Variants of a minibinder against Q9VHN3

A tyrosine on a loop of the target, the protein with UniProt accession Q9VHN3, lies where a strand and a helix of a 115-residue minibinder both reach it. Each round below makes one edit to the parent, meaning the best binder so far, and ranks the variant against it. All structures and effects on binding here come from computer prediction, and none from a laboratory measurement.

Target sequence: MDPDDDLVLENEAEEIERLQLPEELKKPIDPEEEDERVARIEFNCSGCEMHEMVHYFGRKPPFALGVIYPEDNYVMRDPFQPPPPRWQSKPEYYIAMGTKCSICSKTVCKDPGCSFYYTASFCLPCGKEELKNWPPEAQARIRKQMSVSQGRQT

Starting binder: SPELFERLLEALGDPSETVIVIIVGDDPEELEEALEEIVEEAERLGAEVLVRVEWGIIVVLVRNLDEETAERIAELAEELAERLGVEVTVVIVEGLSHQIAFRLAWELLERLEEE

Structure prediction before any mutation:
């Protein structure tokens, strides 16, 4: 795993932006706020090799004000863009990486090759077994979604 | 780059349809009733619901739908607007991650406030 490679995408843009920032953007960050921005929760998808550190696991991430998930989610602040300055009214950026399968509790990312959602999140093995118990119309909808995602991945 | 970020969000996105419902109103009880009815119908369909609540504004994403069920949610939202007196904006999108869908909803809200 190499999280530093994932975060280098914007290196030159961040350097330029830092050098040109107004003074109020250069003010020291409150130490408690800086600790909040440290990603301390490990996320490992059991369906693929995705491994990331995230900032939050739960339904109401504090940095995604007003967002309520139907299940506990692994949520990170967007690693590809700087947070907006506090005086802007724009929402903070975030990425919901994945959740736990409601049957086996394995961690899965939201890639349709690793999990899908019907009433709850399922890893593919558990979901394929549960699919048999769902109404026929729901089965058809979910199978169609899985077929489309497989073609997209090819 | 912004283009790479968009591609990563799409890779984590849902290949199904999403309905974005923006509900605006002054009465918390009417907003809560509208939200509850949308959530109940979405749960009956097995759809994933993500909610963002701000004072006077509720943004609901109903995800993992197909064309017919997405239209059903949109029709319910419009019926609620008429019945409850709340303002509703409904957008149906395909294949977008919920993070992009929330950003789209925020952009729509900003445009509505300018009017």

At the start, binder strand 2 runs along that loop, with V51 and V53 hydrogen bonded backbone to backbone with target I68 and G66. The tyrosine, target Y69, meets binder L50 from this strand and H98 from helix 4. On helix 1, binder F5 rests against target D78, F80 and I95.

Round 1 tries S1H, at the binder's amino terminus. I'd call S1H a predicted loser for binding the target. The serine has no lasting contact with the target, and with histidine the model cannot place the binder reliably, so the contacts do not explain the drop. The starting design remains the parent.

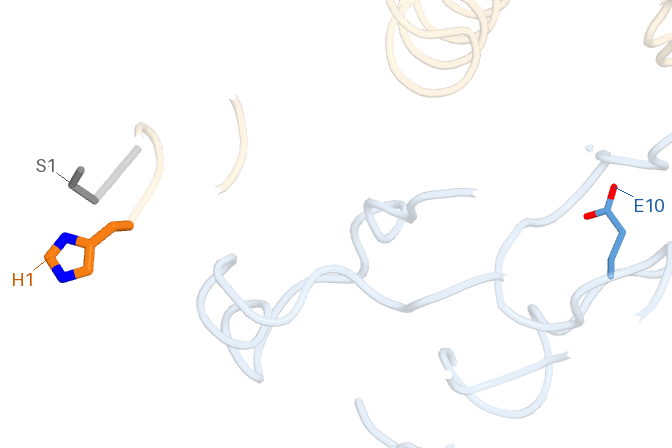
Binder edit S1H near target E10, with the old side chain in gray, the new one in orange and the target in blue. Only one of the repeated predictions is pictured each time, with dashes for its possible hydrogen bonds; the description keeps to bonds found in a majority of the models.

Round 2 tries A11M, in helix 1. There is reason to expect that this edit makes binding neither stronger nor weaker. The alanine only grazes target D111, P112 and R152, while methionine reaches M97, K110 and D111. The binder also shifts: its F5 trades target D78 and I95 for E15 and I16, and its R52 loses a hydrogen bond to the backbone of target L65. Gains and losses may cancel. A11 stays.

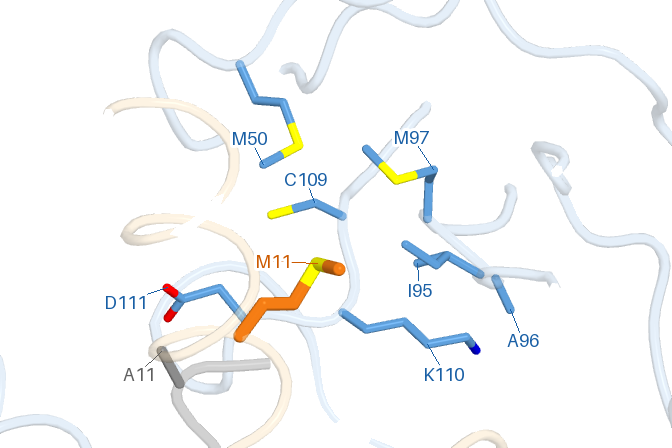
Binder edit A11M, with target residues including M97, K110 and D111.

Round 3 tries A11R at the same position. Grafting it onto the parent improves the predicted grip on the target. Arginine lies against target M50 and forms a salt bridge with D111. Elsewhere, binder N64 settles against target Y117 and binder S16 leaves target Q145. Since methionine is also long and brings no gain, I infer that a positive charge within reach of the aspartate is the useful feature. A11R is carried forward.

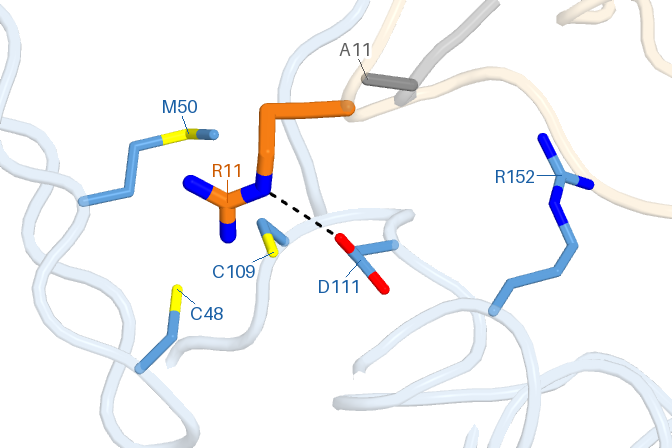
Binder edit A11R, with target C48, M50, C109, D111 and R152.

Round 4 tries H98Q, in helix 4. When it is introduced into the parent, modelled binding is left essentially unchanged. In this parent the histidine touches target Y69 and K110; glutamine keeps K110 and exchanges Y69 for A96. Binder L12 gains target I95, while binder N64 loses its hold on target Y117. A neutral amide seems to serve about as well as the ring. The parent keeps H98.

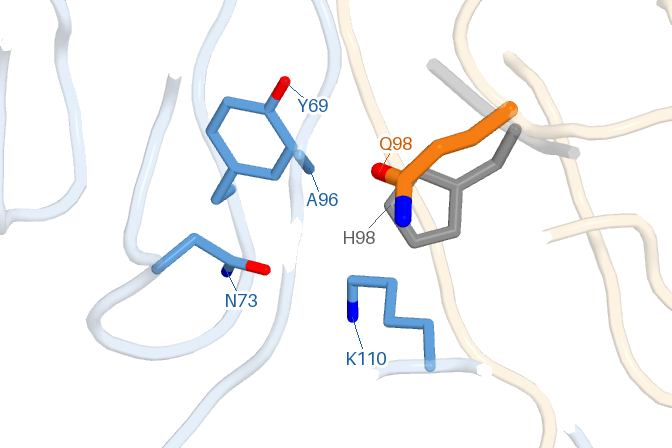
Binder edit H98Q, with target Y69, N73, A96 and K110.

Round 5 puts H98M on the binder, and computed affinity about matches the parent's. Methionine retains target Y69 and K110 and adds A96, and further contacts appear elsewhere, such as binder L4 with target E52. Extra nonpolar contact at position 98 apparently counts for little. The edit is not kept.

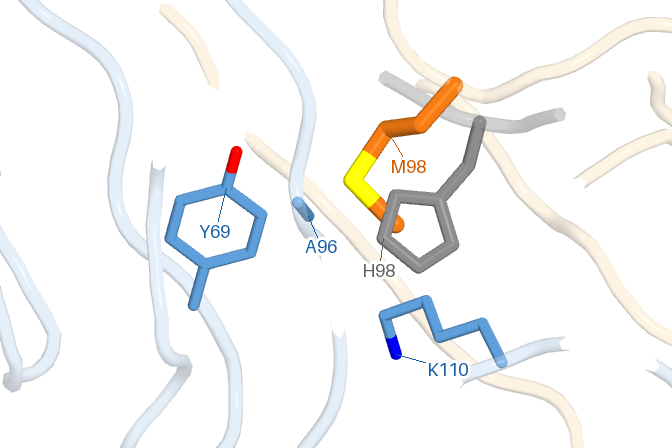
Binder edit H98M, with target Y69, A96 and K110.

Round 6 tries R11N, back in helix 1. On the prediction, I'd call R11N a loser for binding. The edit removes the arginine that leans on target M50 and pairs with D111, and the variant has no dependable modelled placement from which to read new contacts. Asparagine is short and uncharged, so the result fits the idea that this position needs both reach and charge. R11 stays.

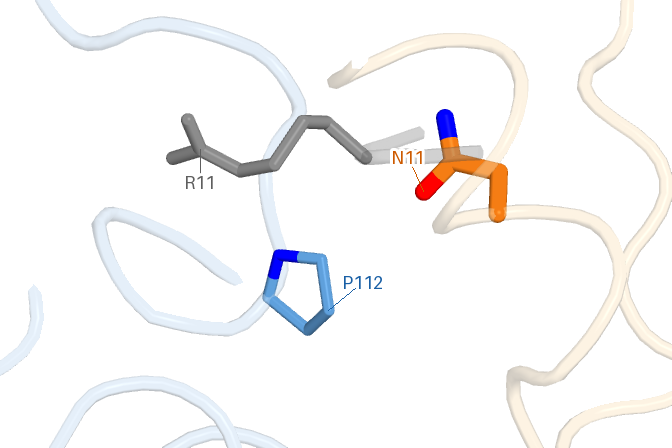
Binder edit R11N, with the old binder laid onto the new pose and target P112 drawn.

Round 7 tries H98E, in helix 4. There is reason to expect that H98E makes binding to the target stronger. Where histidine rests against target Y69 and K110, glutamate stays against Y69 and hydrogen bonds both to it and to the backbone of target A96. The gain comes even though binder N64 lets go of target Y117. A carboxylate is a strong hydrogen bond acceptor, which may be why it does more here than histidine, the similarly shaped glutamine or methionine. H98E joins A11R in the parent.

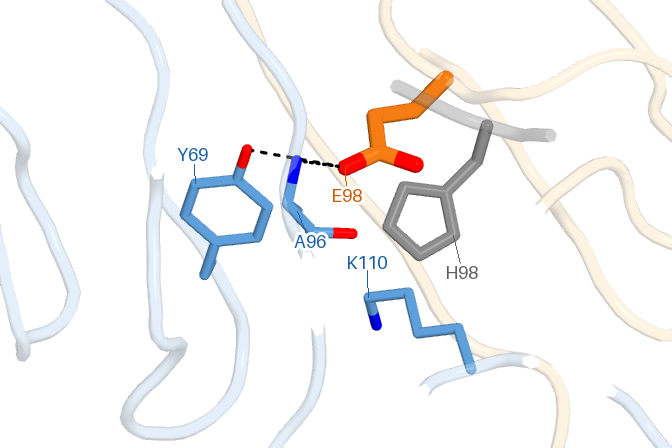
Binder edit H98E, with target Y69, A96 and K110.

Round 8 tries L50M, in binder strand 2. Grafting it onto the parent loosens the modelled grip on the target. Leucine covers target Y69 and P70, whereas methionine lies against V67 and Y69. Over on helix 1, binder F5 gives up target M76, Y93 and Y94 and picks up F80. A flexible, unbranched side chain may seat the strand less precisely, with effects across the interface. L50 stays.

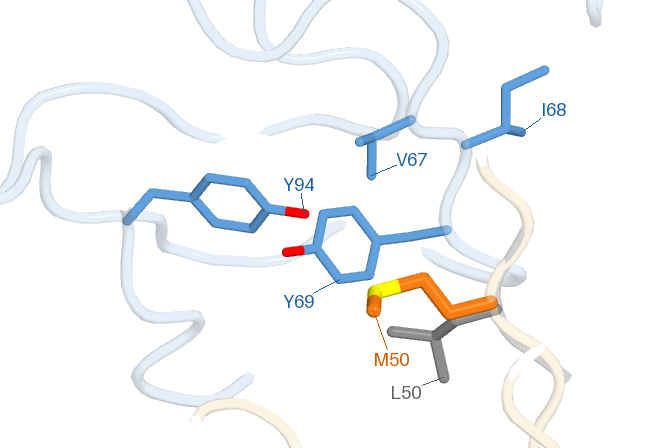
Binder edit L50M, with the old binder laid onto the new pose and target V67, I68, Y69 and Y94 drawn.

Round 9 tries L50F. When it is introduced into the parent, predicted binding is greatly weakened. Phenylalanine still meets target Y69 but loses P70, and the binder changes position. Binder F5 and L8 come off target M76, and L4 moves onto target M50, M76 and M97. My reading is that the ring is too bulky for the space beside Y69 and displaces the binder. The edit is dropped.

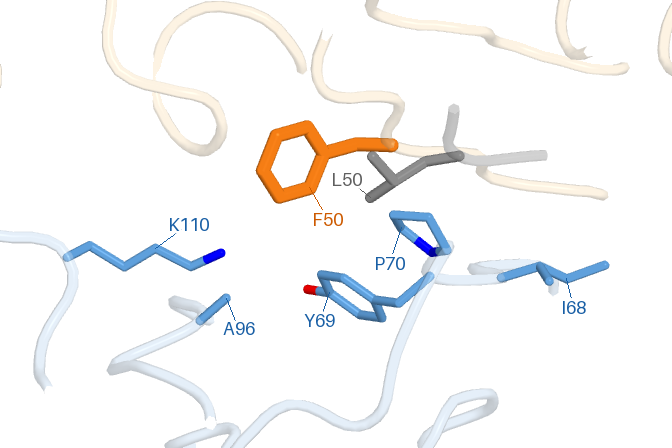
Binder edit L50F, with target I68, Y69, P70, A96 and K110.

Round 10 puts L12Y on binder helix 1, and computed affinity decreases relative to the parent. Leucine nestles among target M97, C109, K110 and D111, but tyrosine finds no consistent partner. The rest of the helix changes contacts too, with binder P2 losing target F80 and F5 losing target M76 and D78. The spot probably cannot accommodate a larger ring with a polar tip. L12 stays.

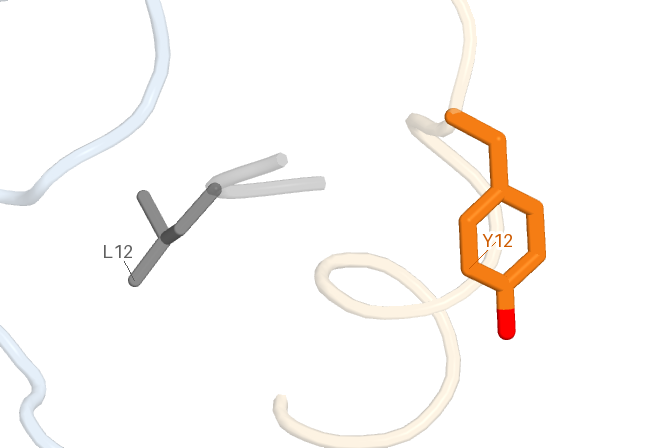
Binder edit L12Y, with the old binder laid onto the new pose and no target residue close enough to draw.

Round 11 tries L50I, in strand 2. I'd call L50I a predicted winner for binding the target. Isoleucine keeps target Y69 without leucine's contact to P70, and binder W106 loses target K90, so the contacts alone do not explain the gain. Side chains branched at the beta carbon generally favor strands, and isoleucine may steady the backbone that pairs with the target loop. That would fit the poorer showing of flexible methionine and bulky phenylalanine. L50I is carried forward.

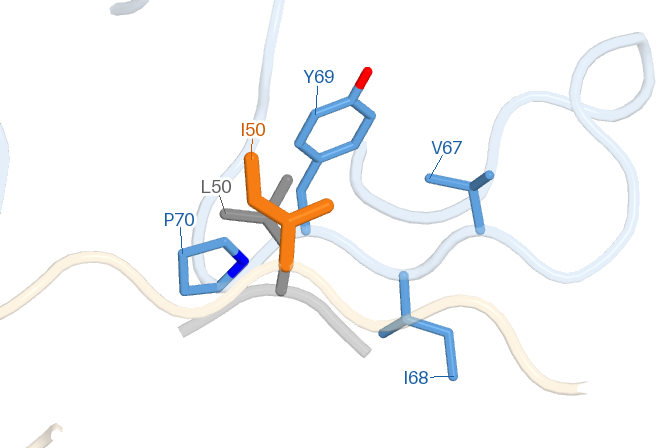
Binder edit L50I, with target V67, I68, Y69 and P70.

Round 12 tries F102M, in helix 4. The expectation is that binding becomes neither stronger nor weaker. Phenylalanine sits on target V67, while methionine merely brushes Y94. Helix 1 exchanges contacts, with binder L8 leaving target M50 and M76 and binder L12 reaching M50. Either the ring's contact with V67 contributes little or the other changes make up for it. The parent keeps F102.

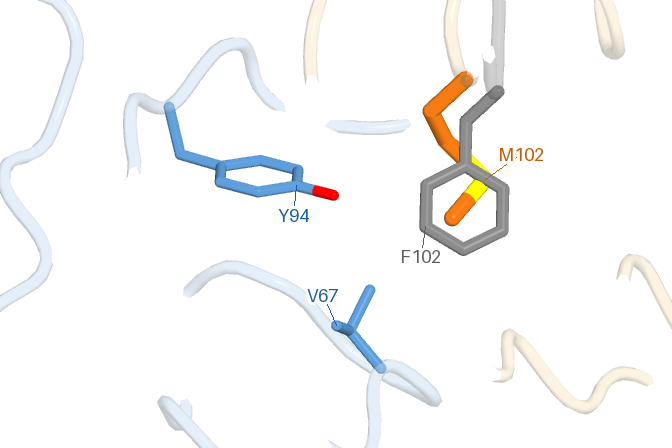
Binder edit F102M, with target V67 and Y94.

Round 13 tries E54Y, in strand 2. Grafting it onto the parent leaves the predicted grip about the same. Glutamate only skims target L65, and tyrosine is just as lightly engaged with P91. The position appears to lie at the rim of the interface, where swapping a charge for a ring matters little. E54 stays.

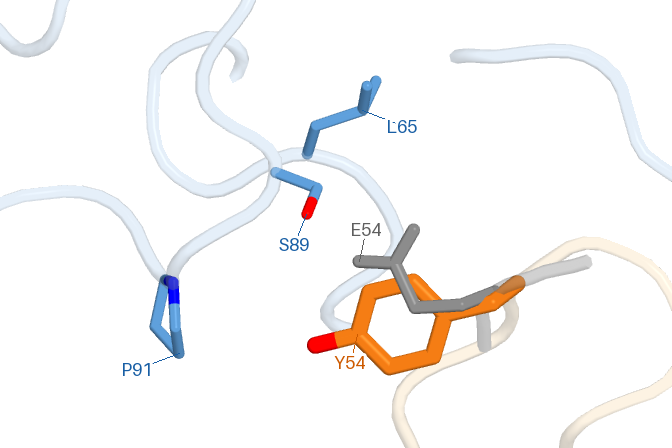
Binder edit E54Y, with target L65, S89 and P91.

Round 14 tries N64M, in strand 3. When it is introduced into the parent, modelled binding is weakened. The backbone hydrogen bond to target R141 persists, another forms to Q145, and the methionine lies against target F116 and Y117. However, the binder moves, and its F5 leaves target M76, D78 and Y94 for F80 and Q81. The local gain seems to come at the cost of how helix 1 sits. N64 stays.

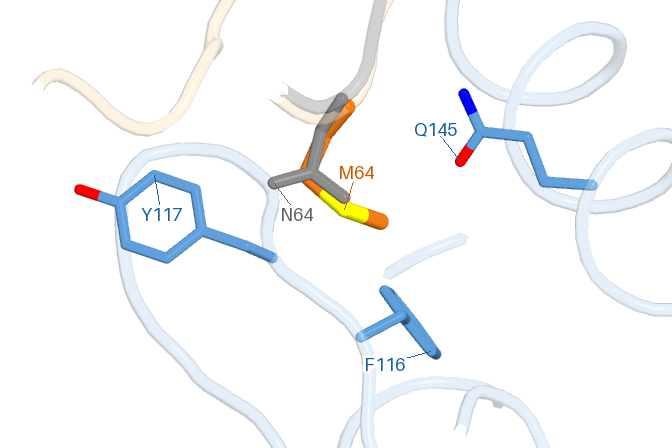
Binder edit N64M, with target F116, Y117 and Q145.

The best design overall carries A11R, L50I and H98E. It ranks far above the start in predicted binding, and its interface is modelled with confidence.

Final binder: SPELFERLLERLGDPSETVIVIIVGDDPEELEEALEEIVEEAERLGAEVIVRVEWGIIVVLVRNLDEETAERIAELAEELAERLGVEVTVVIVEGLSEQIAFRLAWELLERLEEE

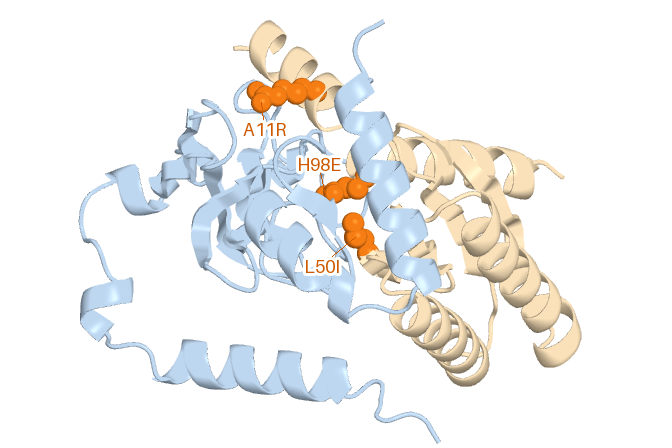
The whole final complex, with the target in pale blue, the binder in pale orange and the side chains changed by A11R, L50I and H98E as orange spheres.

The predictions favor a binder that pairs its strand backbone, through V51 and V53, with target I68 and G66, and meets target Y69 with both a nonpolar and a polar partner. At binder position 50, compact, branched isoleucine does best of those tried. At position 98 the preference is glutamate, whose hydrogen bond to Y69 persists in the final model, although the one to target A96 does not. Helix 1 supplies the main nonpolar surface, with F5, L8, L9 and L12 spread over a patch that includes target M50, M76, I95 and M97. Beside it, binder position 11 favors a long, positive side chain that reaches target D111.

The predictions tolerate tyrosine at binder position 54 and methionine at 102, without benefit. They argue against methionine and especially phenylalanine at 50, tyrosine at 12, asparagine at 11, methionine at 64 and, for unclear reasons, histidine at 1. New contacts at an edited position are not enough on their own, and are best weighed against what happens to the rest of the interface, particularly helix 1.